# Substitutions in a nanobody against a Sigma-54 factor interaction domain-containing protein

The target is a Sigma-54 factor interaction domain-containing protein from Enterobacteriaceae.

Target sequence: MLIGRSPQMQQLRKMILNVADTGADVLIYGETGCGKEVVARMLHHWSTRRQGQFVALNCAGLPETLFESEIFGHEAGAFTGAVKKRIGKIEHANGGTLFLDEIEGMPSGMQVKLLRVLQERTIERLGANQLIPVNCRVIAATKEDLLRRSEEHLFRLDSISIIV

Starting nanobody, numbered sequentially from its first residue: QVQLVESGGGLVQAGGSLRLSCAASGFTFSIRYMGWYRQAPGKEREFVAAIIWDDGSTYYADSVKGRFTISRDNAKNTVYLQMNSLKPEDTAVYYCAVLVDVDPRTGYLKPYWGQGTQVTVSS

In silico complex, binder last:
């Protein structure tokens, strides 16, 4: 929850309220510990998706195989270590909001796969051939200025940036 | 205060074996994953192996598949790495990592790192 009464905090609250109901994907930029998760939770709370799940994943420090399994899920036996079925974060966030923290740590191959999911509104669990329809709002957070790097990143297209 | 205590490192000849262990303590959060990373001099830290805490599912880097085995003891919050058929290129500082679920409503994972244990494989 954003508690401060400074002009900067009041302006931030106004921005959050203006953006929350649009349904647009959001990129939150700010230093570690500046309240990016609080902003993401407020965006969800004031949105039309507030009755759905708020699902979070920290992208830093996860190798590609773990990240893929967390985000998409897997069937039992999908790979030699897959003991039982796991439902992924996108599937859990269906009808709600998916918060991706520290997206600068996301494996680059995963960025492309996530962009495809956002465009096609379907996912496939690892080890399955069934397409699962999904519809979730994506809120991402980063401490790096991805806009300045002019690289192809997941959130350059059709997203609203919030600076915290 | 979260603590990770690695042990089992040392000097071994190529073809030999070592068993690392890491005990996690000082927290009340649920463990989601435990695993191992390594860093050789002049290189970036790289993933070695991880285990999902609740069901025992395992993940391995391609460079160690078939040679390394990760296992756990849930009661002791301890993860083990059995390293067989060791090669000189396995020489590195091995770091234990634990990812804990600090918010059960959302499943937000927070990483904690050990101080590392040296593994040296002589040719």
């Amino acid at each position: 929850m954003l508690i401060g009464r400074s002009p900067q905090m009041q302006q931030l609250r106004k921005m959050i309220l203006n953006v929350a109901d649009t349904g647009a994907d959001v990129l939150i930029y700010g230093e570690t510990g500046c309240g990016k998760e609080v902003v993401a939770r407020m965006l969800h709370h004031w949105s039309t998706r507030r009755q759905g799940q708020f699902v979070a994943l920290n992208c830093a420090g996860l190798p590609e195989t773990l990240f893929e399994s967390e985000i998409f899920g897997h069937e039992a036996g999908a790979f030699t270590g897959a003991v039982k079925k796991r439902i992924g974060k996108i599937e859990h966030a269906n009808g709600g909001t998916l918060f991706l923290d520290e997206i600068e740590g996301m494996p680059s191959g995963m960025q492309v796969k996530l962009l495809r999911v956002l465009q096609e509104r379907t996912i496939e669990r690892l080890g399955a051939n069934q397409l699962i329809p999904v519809n979730c709002r994506v809120i991402a957070a980063t401490k790096e200025d991805l806009l300045r790097r002019s690289e192809e990143h997941l959130f350059r297209l059709d997203s609203i940036s919030i600076i915290v | 205060q979260v603590q990770l205590v690695e042990s089992g490192g040392g000097l071994v000849q190529a073809g030999g074996s070592l068993r690392l262990s890491c005990a996690a303590s000082g927290f009340t959060f649920s463990i989601r994953y435990m695993g191992w990373y390594r860093q050789a001099p002049g290189k970036e830290r790289e993933f070695v192996a991880a285990i999902i805490w609740d069901d025992g599912s395992t993940y391995y880097a391609d460079s160690v598949k078939g040679r390394f085995t990760i296992s756990r003891d849930n009661a002791k919050n301890t993860v083990y790495l059995q390293m067989n058929s060791l090669k000189p290129e396995d020489t590195a500082v091995y770091y234990c990592a634990v990812l804990v679920d600090v918010d059960p409503r959302t499943g937000y994972l927070k990483p904690y790192w050990g101080q590392g244990t040296q593994v040296t494989v002589s040719s």

Both the structures and the judgements of binding below are computed, resting on how a structure prediction model rates each interface; nothing was measured in the lab.

1. The first variant carries three substitutions in CDR3 of the starting nanobody: L99Y, T106S and P111I. Together they are predicted to be helpful, so this variant becomes the template, the design on which the next substitutions are made. Leu99 rests against the target's Leu62; Tyr99 keeps that contact and adds a side-chain hydrogen bond to the backbone of the target's Gly61. Ile111 now touches Gly61 as well, where Pro111 had no steady partner. Position 106 moves the other way: Thr106 hydrogen-bonds to the target's Arg41 and sits against Phe54, while Ser106 makes only slight contact with Arg41 and Ala56. Two hydrogen bonds elsewhere also disappear, from Ser57 to the backbone of Gly81 and from the backbone of Gly107 to Lys89. The gain may come from the added contacts around Gly61, but the three substitutions cannot be separated.

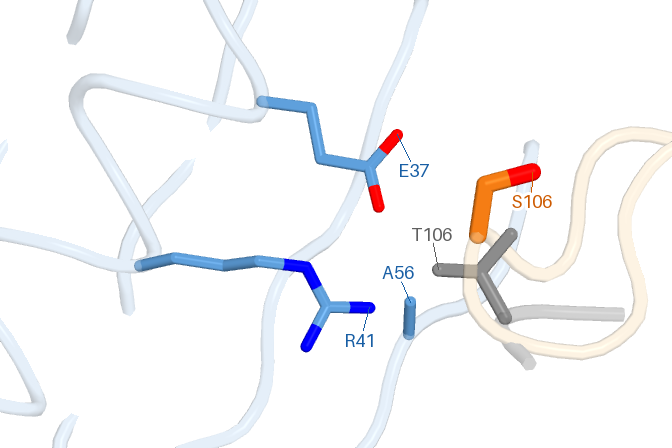
T106S in CDR3, with the old side chain in gray, the new one in orange and the target's Glu37, Arg41 and Ala56 in blue; the old binder is laid onto the new pose. Each close-up shows one of several predicted models, with close polar atoms joined by dashes; the discussion ignores those that don't recur across predictions.

2. Next comes a single substitution in CDR2, I52F. It is predicted to bind much better than the template, and it is carried forward. Both side chains lie against the target's Arg86, but phenylalanine offers an aromatic ring, a surface that generally pairs well with a positively charged arginine; that is a likely reason for the gain. The surroundings shift too. The binder's Tyr33 and Tyr59 now hydrogen-bond to Arg86, and Phe47 reaches Leu66 of the target. In exchange, the binder's Asp54 and Asp55 give up their salt bridges with Arg86. The modelled interface therefore improves even as two charged pairs vanish.

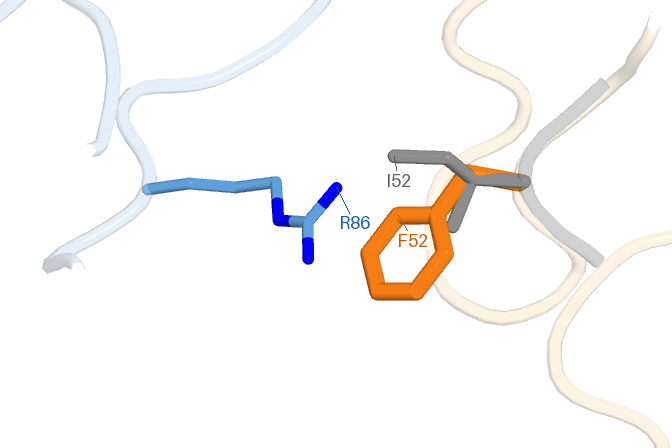
I52F in CDR2 beside the target's Arg86.

3. G56T places a side chain on a CDR2 glycine. It is expected to hurt binding badly, and the template stays as it was. Gly56 only grazes the target's Val83, and Thr56 does little more, touching Val83 and Gly81 lightly. The larger changes are elsewhere: Tyr33 and Tyr59 lose their hydrogen bonds to Arg86, and the binder's Ala50 loses its contact with Leu66. Asp54 and Asp55 regain salt bridges with Arg86, and Ser106 settles against Phe54, yet these gains do not rescue the prediction. Glycine is the smallest and most flexible residue, so this stretch of CDR2 may simply tolerate a side chain poorly.

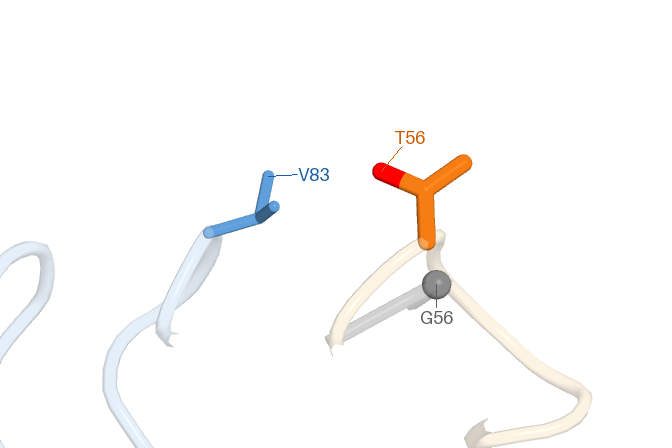
G56T in CDR2 near the target's Val83.

4. This variant combines R32E in CDR1 with F52S and G56A in CDR2. The trio is predicted to bind worse than the template, which is kept. Arg32 forms a salt bridge with the target's Glu70, although it also lies near the like charges of Arg86 and Lys89. Glu32 has no steady contact with the target, as might be expected when a negative charge is set opposite Glu70. At position 52, serine exchanges the aromatic contact with Arg86 for a hydrogen bond to the same residue. Ala56 touches Gly81 and Val83 only lightly, and Tyr59 loses its hydrogen bond to Arg86. How much each substitution contributes is unknown.

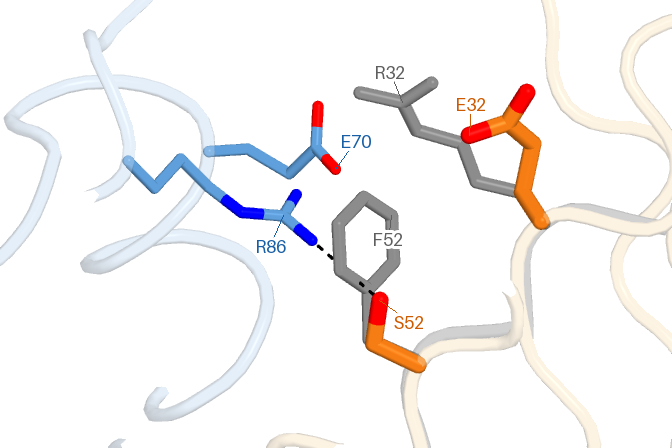
R32E and F52S near the target's Glu70 and Arg86.

5. G107Y exchanges the smallest side chain for one of the largest, in CDR3. The substitution is predicted to be harmless, but it brings no clear gain, so the template does not change. Gly107 pairs with the target's Asn58 through a hydrogen bond between the two backbones. Tyr107 loses that bond and lies against Ala56 and Leu57 instead. The new nonpolar contact may roughly offset the lost hydrogen bond.

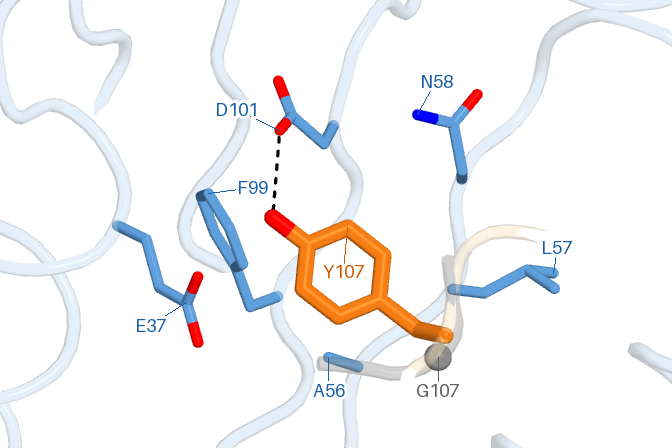
G107Y in CDR3, with the target's Glu37, Ala56, Leu57, Asn58, Phe99 and Asp101.

6. Here G56V and Y59M in CDR2 are joined by Y99H in CDR3. The combination is predicted to be strongly harmful and is set aside. Tyr59 is a busy residue in the template: it lies against the target's Thr65, Leu66, Ser69 and Phe79, and hydrogen-bonds to Ser69 and Arg86. Met59 keeps the contacts with Thr65, Leu66 and Phe79 but, having a nonpolar side chain, loses both hydrogen bonds. His99 makes only light contact with Gly61 and Leu62, where Tyr99 rests on Leu62 and Leu66. Val56 gains nothing over glycine, and Tyr33 loses its hydrogen bond to Arg86. Asp54 recovers a salt bridge with Arg86, again without rescuing the variant. Blame cannot be divided among the three.

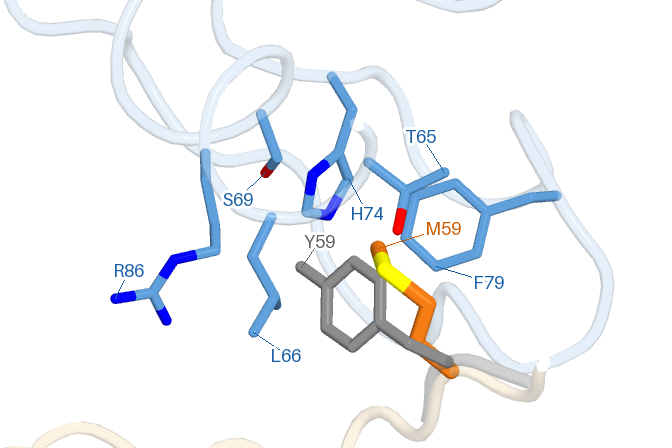
Y59M in CDR2, with the target's Thr65, Leu66, Ser69, His74, Phe79 and Arg86.

7. D55N, in CDR2, is a small change in shape that removes a negative charge. It is nonetheless expected to hurt a great deal, and the template stands. Asp55 sits against the target's Lys84, with Arg86 also in the neighborhood. For the asparagine variant the model does not settle on a reliable placement, so its new contacts cannot be read. Since the two side chains are nearly the same size, the likeliest explanation is the lost charge, which suits a positively charged patch of the target.

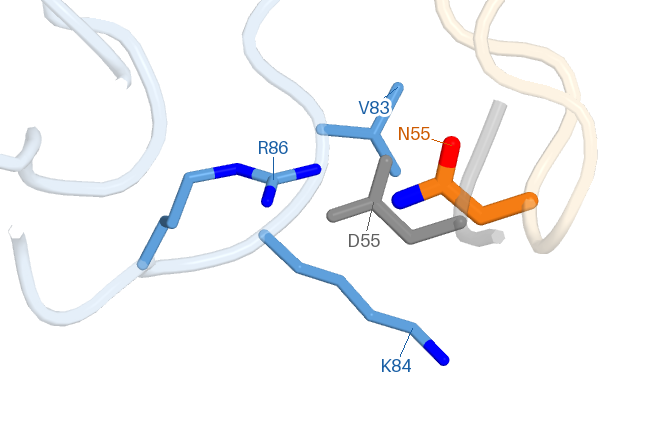
D55N in CDR2, with the target's Val83, Lys84 and Arg86.

8. L109I swaps one CDR3 side chain for another of equal size and similar greasiness. It is predicted to be harmless, neither better nor worse than the template, which therefore remains. Leu109 rests on the target's Leu62. Ile109 gives up that contact for slight touches on Leu57, Asn58 and Glu70. The close chemical match between the two residues may be why so little changes.

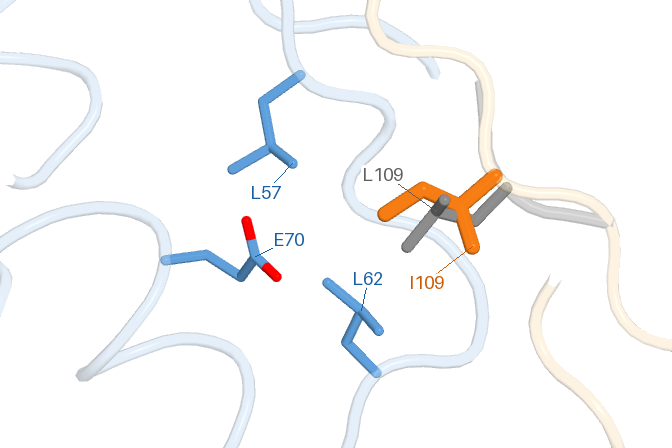
L109I in CDR3, with the target's Leu57, Leu62 and Glu70.

9. Y33V removes an aromatic ring and its hydroxyl from CDR1. The variant is predicted to bind far worse, and the template is retained. Tyr33 lies against the target's Leu66 and Glu70 and hydrogen-bonds to both Glu70 and Arg86. With valine the model finds no trustworthy arrangement, so there are no new contacts to compare. Valine is smaller and cannot hydrogen-bond through its side chain, so it probably cannot replace what tyrosine does here.

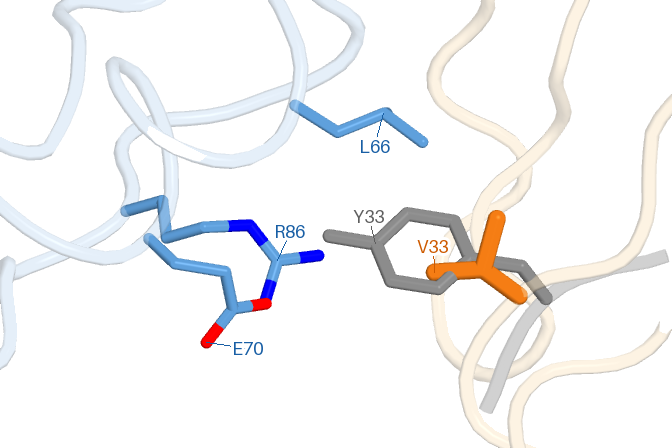
Y33V in CDR1, with the target's Leu66, Glu70 and Arg86.

10. V102I and L109I are both conservative changes in CDR3. Together they are predicted to make no real difference, and the template carries on unchanged. Position 102 has no steady contact with the target before or after the substitution. Ile109 rests on the target's Leu62, just as Leu109 does. With nonpolar side chains replaced by similar ones and the main contact preserved, a level result is unsurprising.

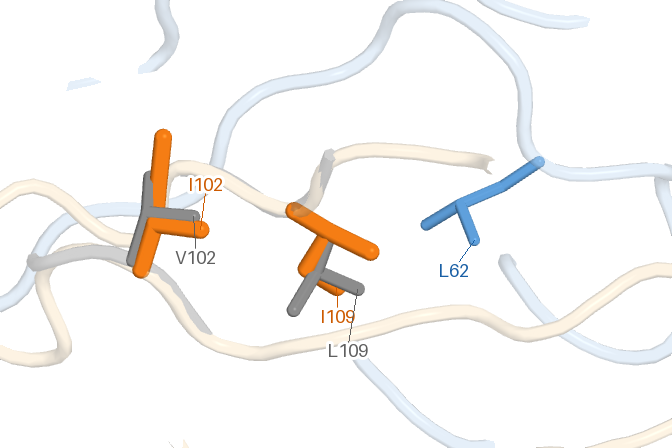
L109I and V102I in CDR3, with the target's Leu62.

11. This variant pairs R32L in CDR1 with L109S in CDR3. It is expected to be severely damaging, so neither substitution is kept. In the template, Arg32 holds a salt bridge with the target's Glu70 and Leu109 rests on Leu62. The model gives no dependable position for the altered interface, which leaves the replacements' contacts unknown. Leucine cannot form a salt bridge, and serine is smaller and more polar than leucine, so either change could plausibly weaken binding; the pair does not show which matters more.

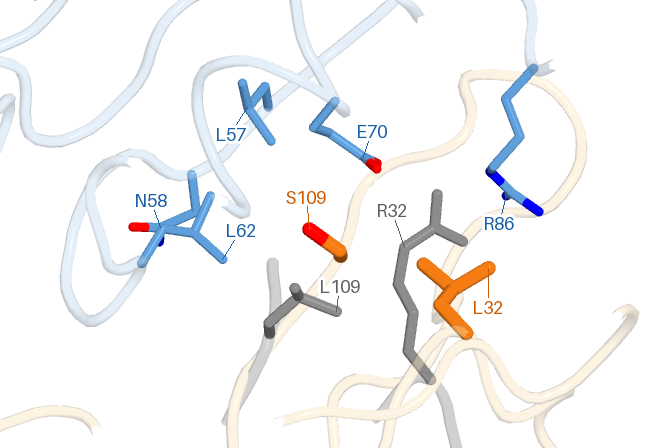
R32L and L109S, with the target's Leu57, Asn58, Leu62, Glu70 and Arg86.

12. Y59N in CDR2 is combined with Y99V and R105W in CDR3. This set is predicted to bind much worse than the template, which again stays in place. Two tyrosines are lost at once: Tyr59, with its broad contacts and its hydrogen bonds to Ser69 and Arg86, and Tyr99, which lies against Leu62 and Leu66. Arg105 contributes a hydrogen bond from its backbone to the target's Arg41, although its own positive charge lies close to that residue. The predicted placement is too uncertain to show what the new residues do. Losing two aromatic side chains is a reasonable suspect, but the substitutions were not tested separately.

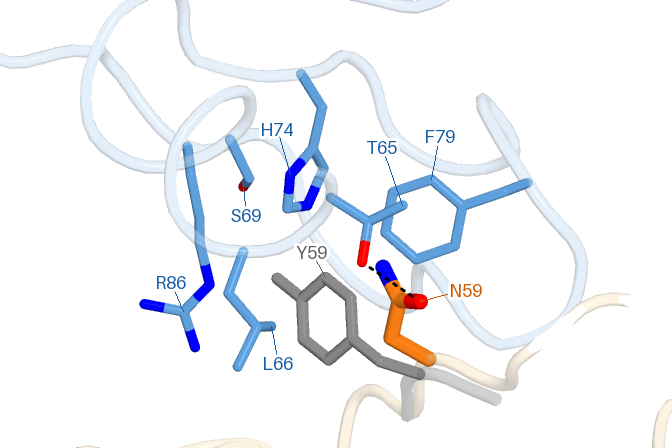
Y59N in CDR2, with the target's Thr65, Leu66, Ser69, His74, Phe79 and Arg86.

13. D101N and L109I both fall in CDR3. The pair is predicted to bind better, and this variant becomes the new template. Because L109I alone left the prediction level on the same template, the gain points to D101N or to the two acting together. Residue 101 has no steady contact with the target as either aspartate or asparagine, and Ile109 makes only light contact with Leu57, Asn58 and Glu70. The visible gains are nearby: Ser106 settles against Phe54, the backbone of Gly107 hydrogen-bonds to Lys89, and Tyr108 lies against Ala56. Arg105 no longer crowds the like charge of Arg41, while Ile111 loses its contact with Gly61. The contacts do not show how D101N would bring this about.

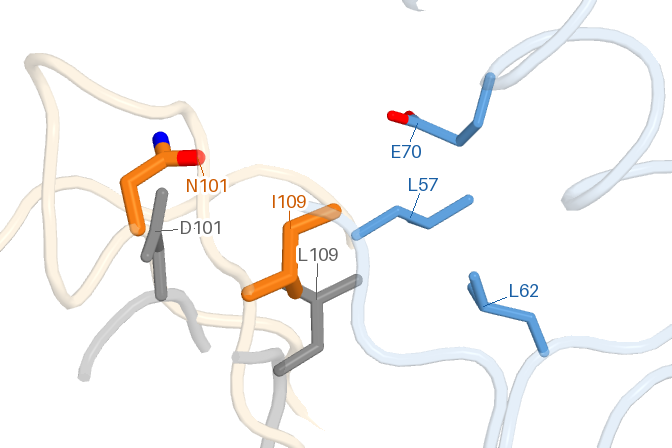
L109I and D101N in CDR3, with the target's Leu57, Leu62 and Glu70.

14. Y33F in CDR1 is joined by S57D and Y59W in CDR2. The variant is predicted to be much worse, and the template is kept. Asp57 looks productive by itself: it forms a salt bridge with the target's Arg86, hydrogen-bonds to His74 and to the backbone of Val83 and Lys84, and touches Ala82. Phe33 still lies against Leu66 and Glu70 but loses the hydrogen bonds to Glu70 and Arg86. Trp59 retains Tyr59's packing contacts but not its hydrogen bonds to Ser69 and Arg86. The new contacts at position 57 apparently do not make up for these losses, though the three effects remain entangled.

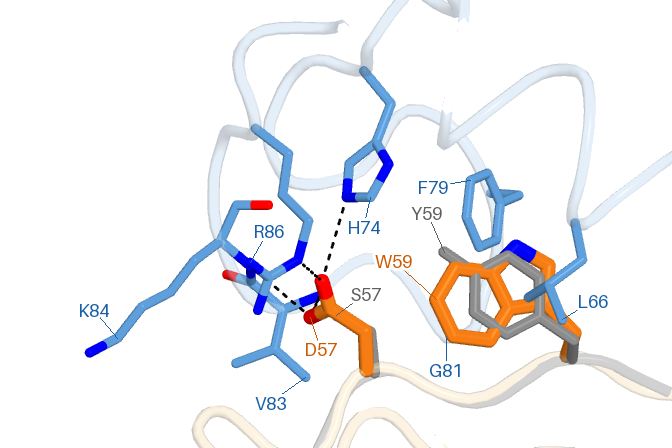
Y59W and S57D in CDR2, with the target's Leu66, His74, Phe79, Gly81, Val83, Lys84 and Arg86.

15. R32K in CDR1 and D103E in CDR3 each preserve the charge of the original residue. Even so, the pair is predicted to bind worse, and the template remains. Lys32 keeps the salt bridge with the target's Glu70 but loses the packing that Arg32 has against it. Glu103 keeps the salt bridge with Arg41 but now lies near the like charge of Glu37. Tyr99 also loses its hydrogen bond to the backbone of Gly61, while Ile111 regains contact with that glycine. Matching charge may not be enough here; size seems to matter too, although the two positions cannot be judged apart.

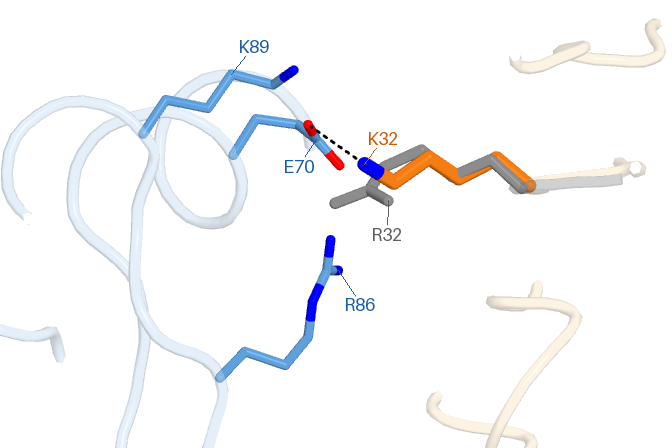
R32K in CDR1, with the target's Glu70, Arg86 and Lys89.

16. Y33F, now made alone, removes little more than a hydroxyl group from CDR1. It is expected to hurt severely, and the template does not change. Phe33 lies against the target's Leu62 and Leu66, so it still has nonpolar contacts, but the hydrogen bonds to Glu70 and Arg86 are gone. Tyr59 loses its own hydrogen bond to Arg86, and Arg32 no longer packs against Glu70. Asp54 and Asp55 form salt bridges with Arg86, which once more fail to compensate. The result suggests that tyrosine's ring is not sufficient without its hydroxyl.

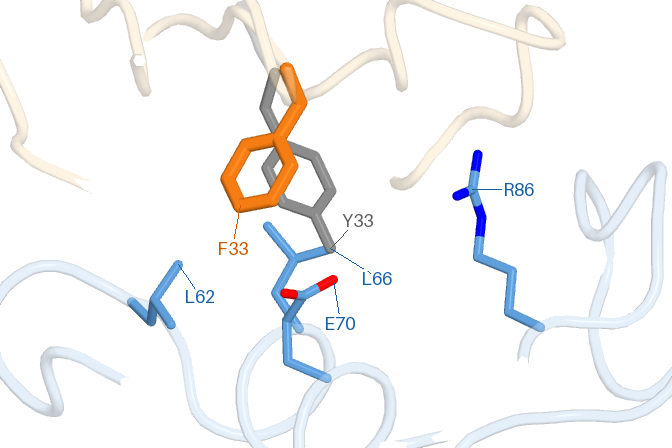
Y33F in CDR1, with the target's Leu62, Leu66, Glu70 and Arg86.

17. Y33R in CDR1 is combined with D103Q in CDR3. The two are predicted to be very harmful together, and the template is left as it was. The substitutions remove Tyr33, with its hydrogen bonds to the target's Glu70 and Arg86, and Asp103, which forms a salt bridge with Arg41. The model offers no reliable pose, so any contacts of Arg33 and Gln103 are unknown. Glutamine has no charge with which to hold Arg41, and arginine lacks tyrosine's aromatic ring; either loss could contribute.

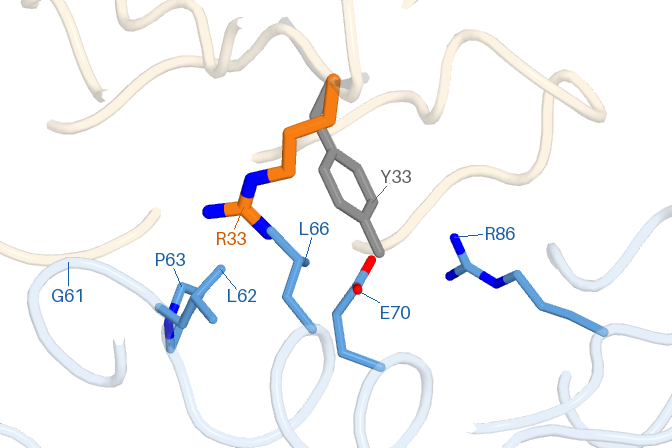
Y33R in CDR1, with the target's Gly61, Leu62, Pro63, Leu66, Glu70 and Arg86; the variant is laid onto the earlier design's pose.

The best design overall is the variant from paragraph 13. It differs from the starting nanobody by I52F, L99Y, D101N, T106S, L109I and P111I, and it is predicted to bind far better than that starting point.

Best design: QVQLVESGGGLVQAGGSLRLSCAASGFTFSIRYMGWYRQAPGKEREFVAAIFWDDGSTYYADSVKGRFTISRDNAKNTVYLQMNSLKPEDTAVYYCAVYVNVDPRSGYIKIYWGQGTQVTVSS

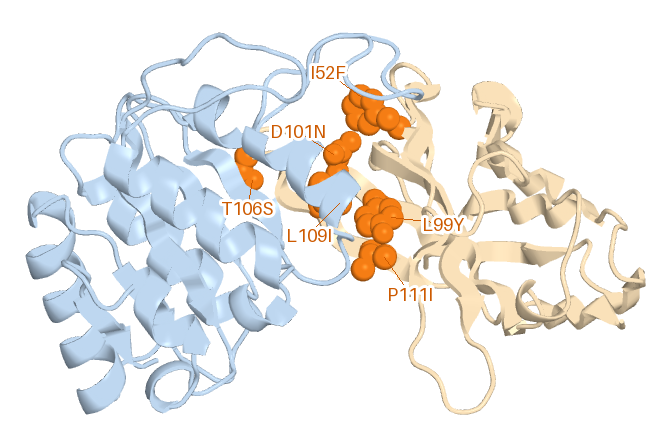
The whole complex, with the target in pale blue, the binder in pale orange and the side chains that differ from the start shown as orange spheres.

## What this target wants from a binder

The predictions favor a tyrosine at position 33, with both its ring and its hydroxyl, facing the target's Leu66, Glu70 and Arg86. Valine and phenylalanine each fail there alone. Tyr59 appears similarly valuable beside Leu66, Ser69, Phe79 and Arg86, but its replacements were always tested alongside other changes.

Against Arg86, position 52 favors an aromatic side chain, and phenylalanine earns that advice by itself. Extra salt bridges to Arg86 are a poor guide: they reappear in several variants predicted to be much worse. Position 55 should keep its negative charge near Lys84. Position 56 is best left as glycine, since threonine alone is predicted to be very harmful, and alanine and valine appear only in losing combinations.

Arginine at 32, facing Glu70, and aspartate at 103, facing Arg41, look worth keeping. The evidence is less direct, because every replacement at either position came with another substitution. Tyrosine at 99 suits the area around Gly61 and Leu62, with the same caution.

Some positions are more forgiving. Leucine and isoleucine are interchangeable at 109, and glycine 107 accepts tyrosine without apparent gain. Asparagine at 101 is favored alongside isoleucine at 109, for reasons the contacts leave open. Above all, the predictions advise against giving up the hydrogen bonds of Tyr33 or the charge of Asp55, even for a residue of nearly the same shape.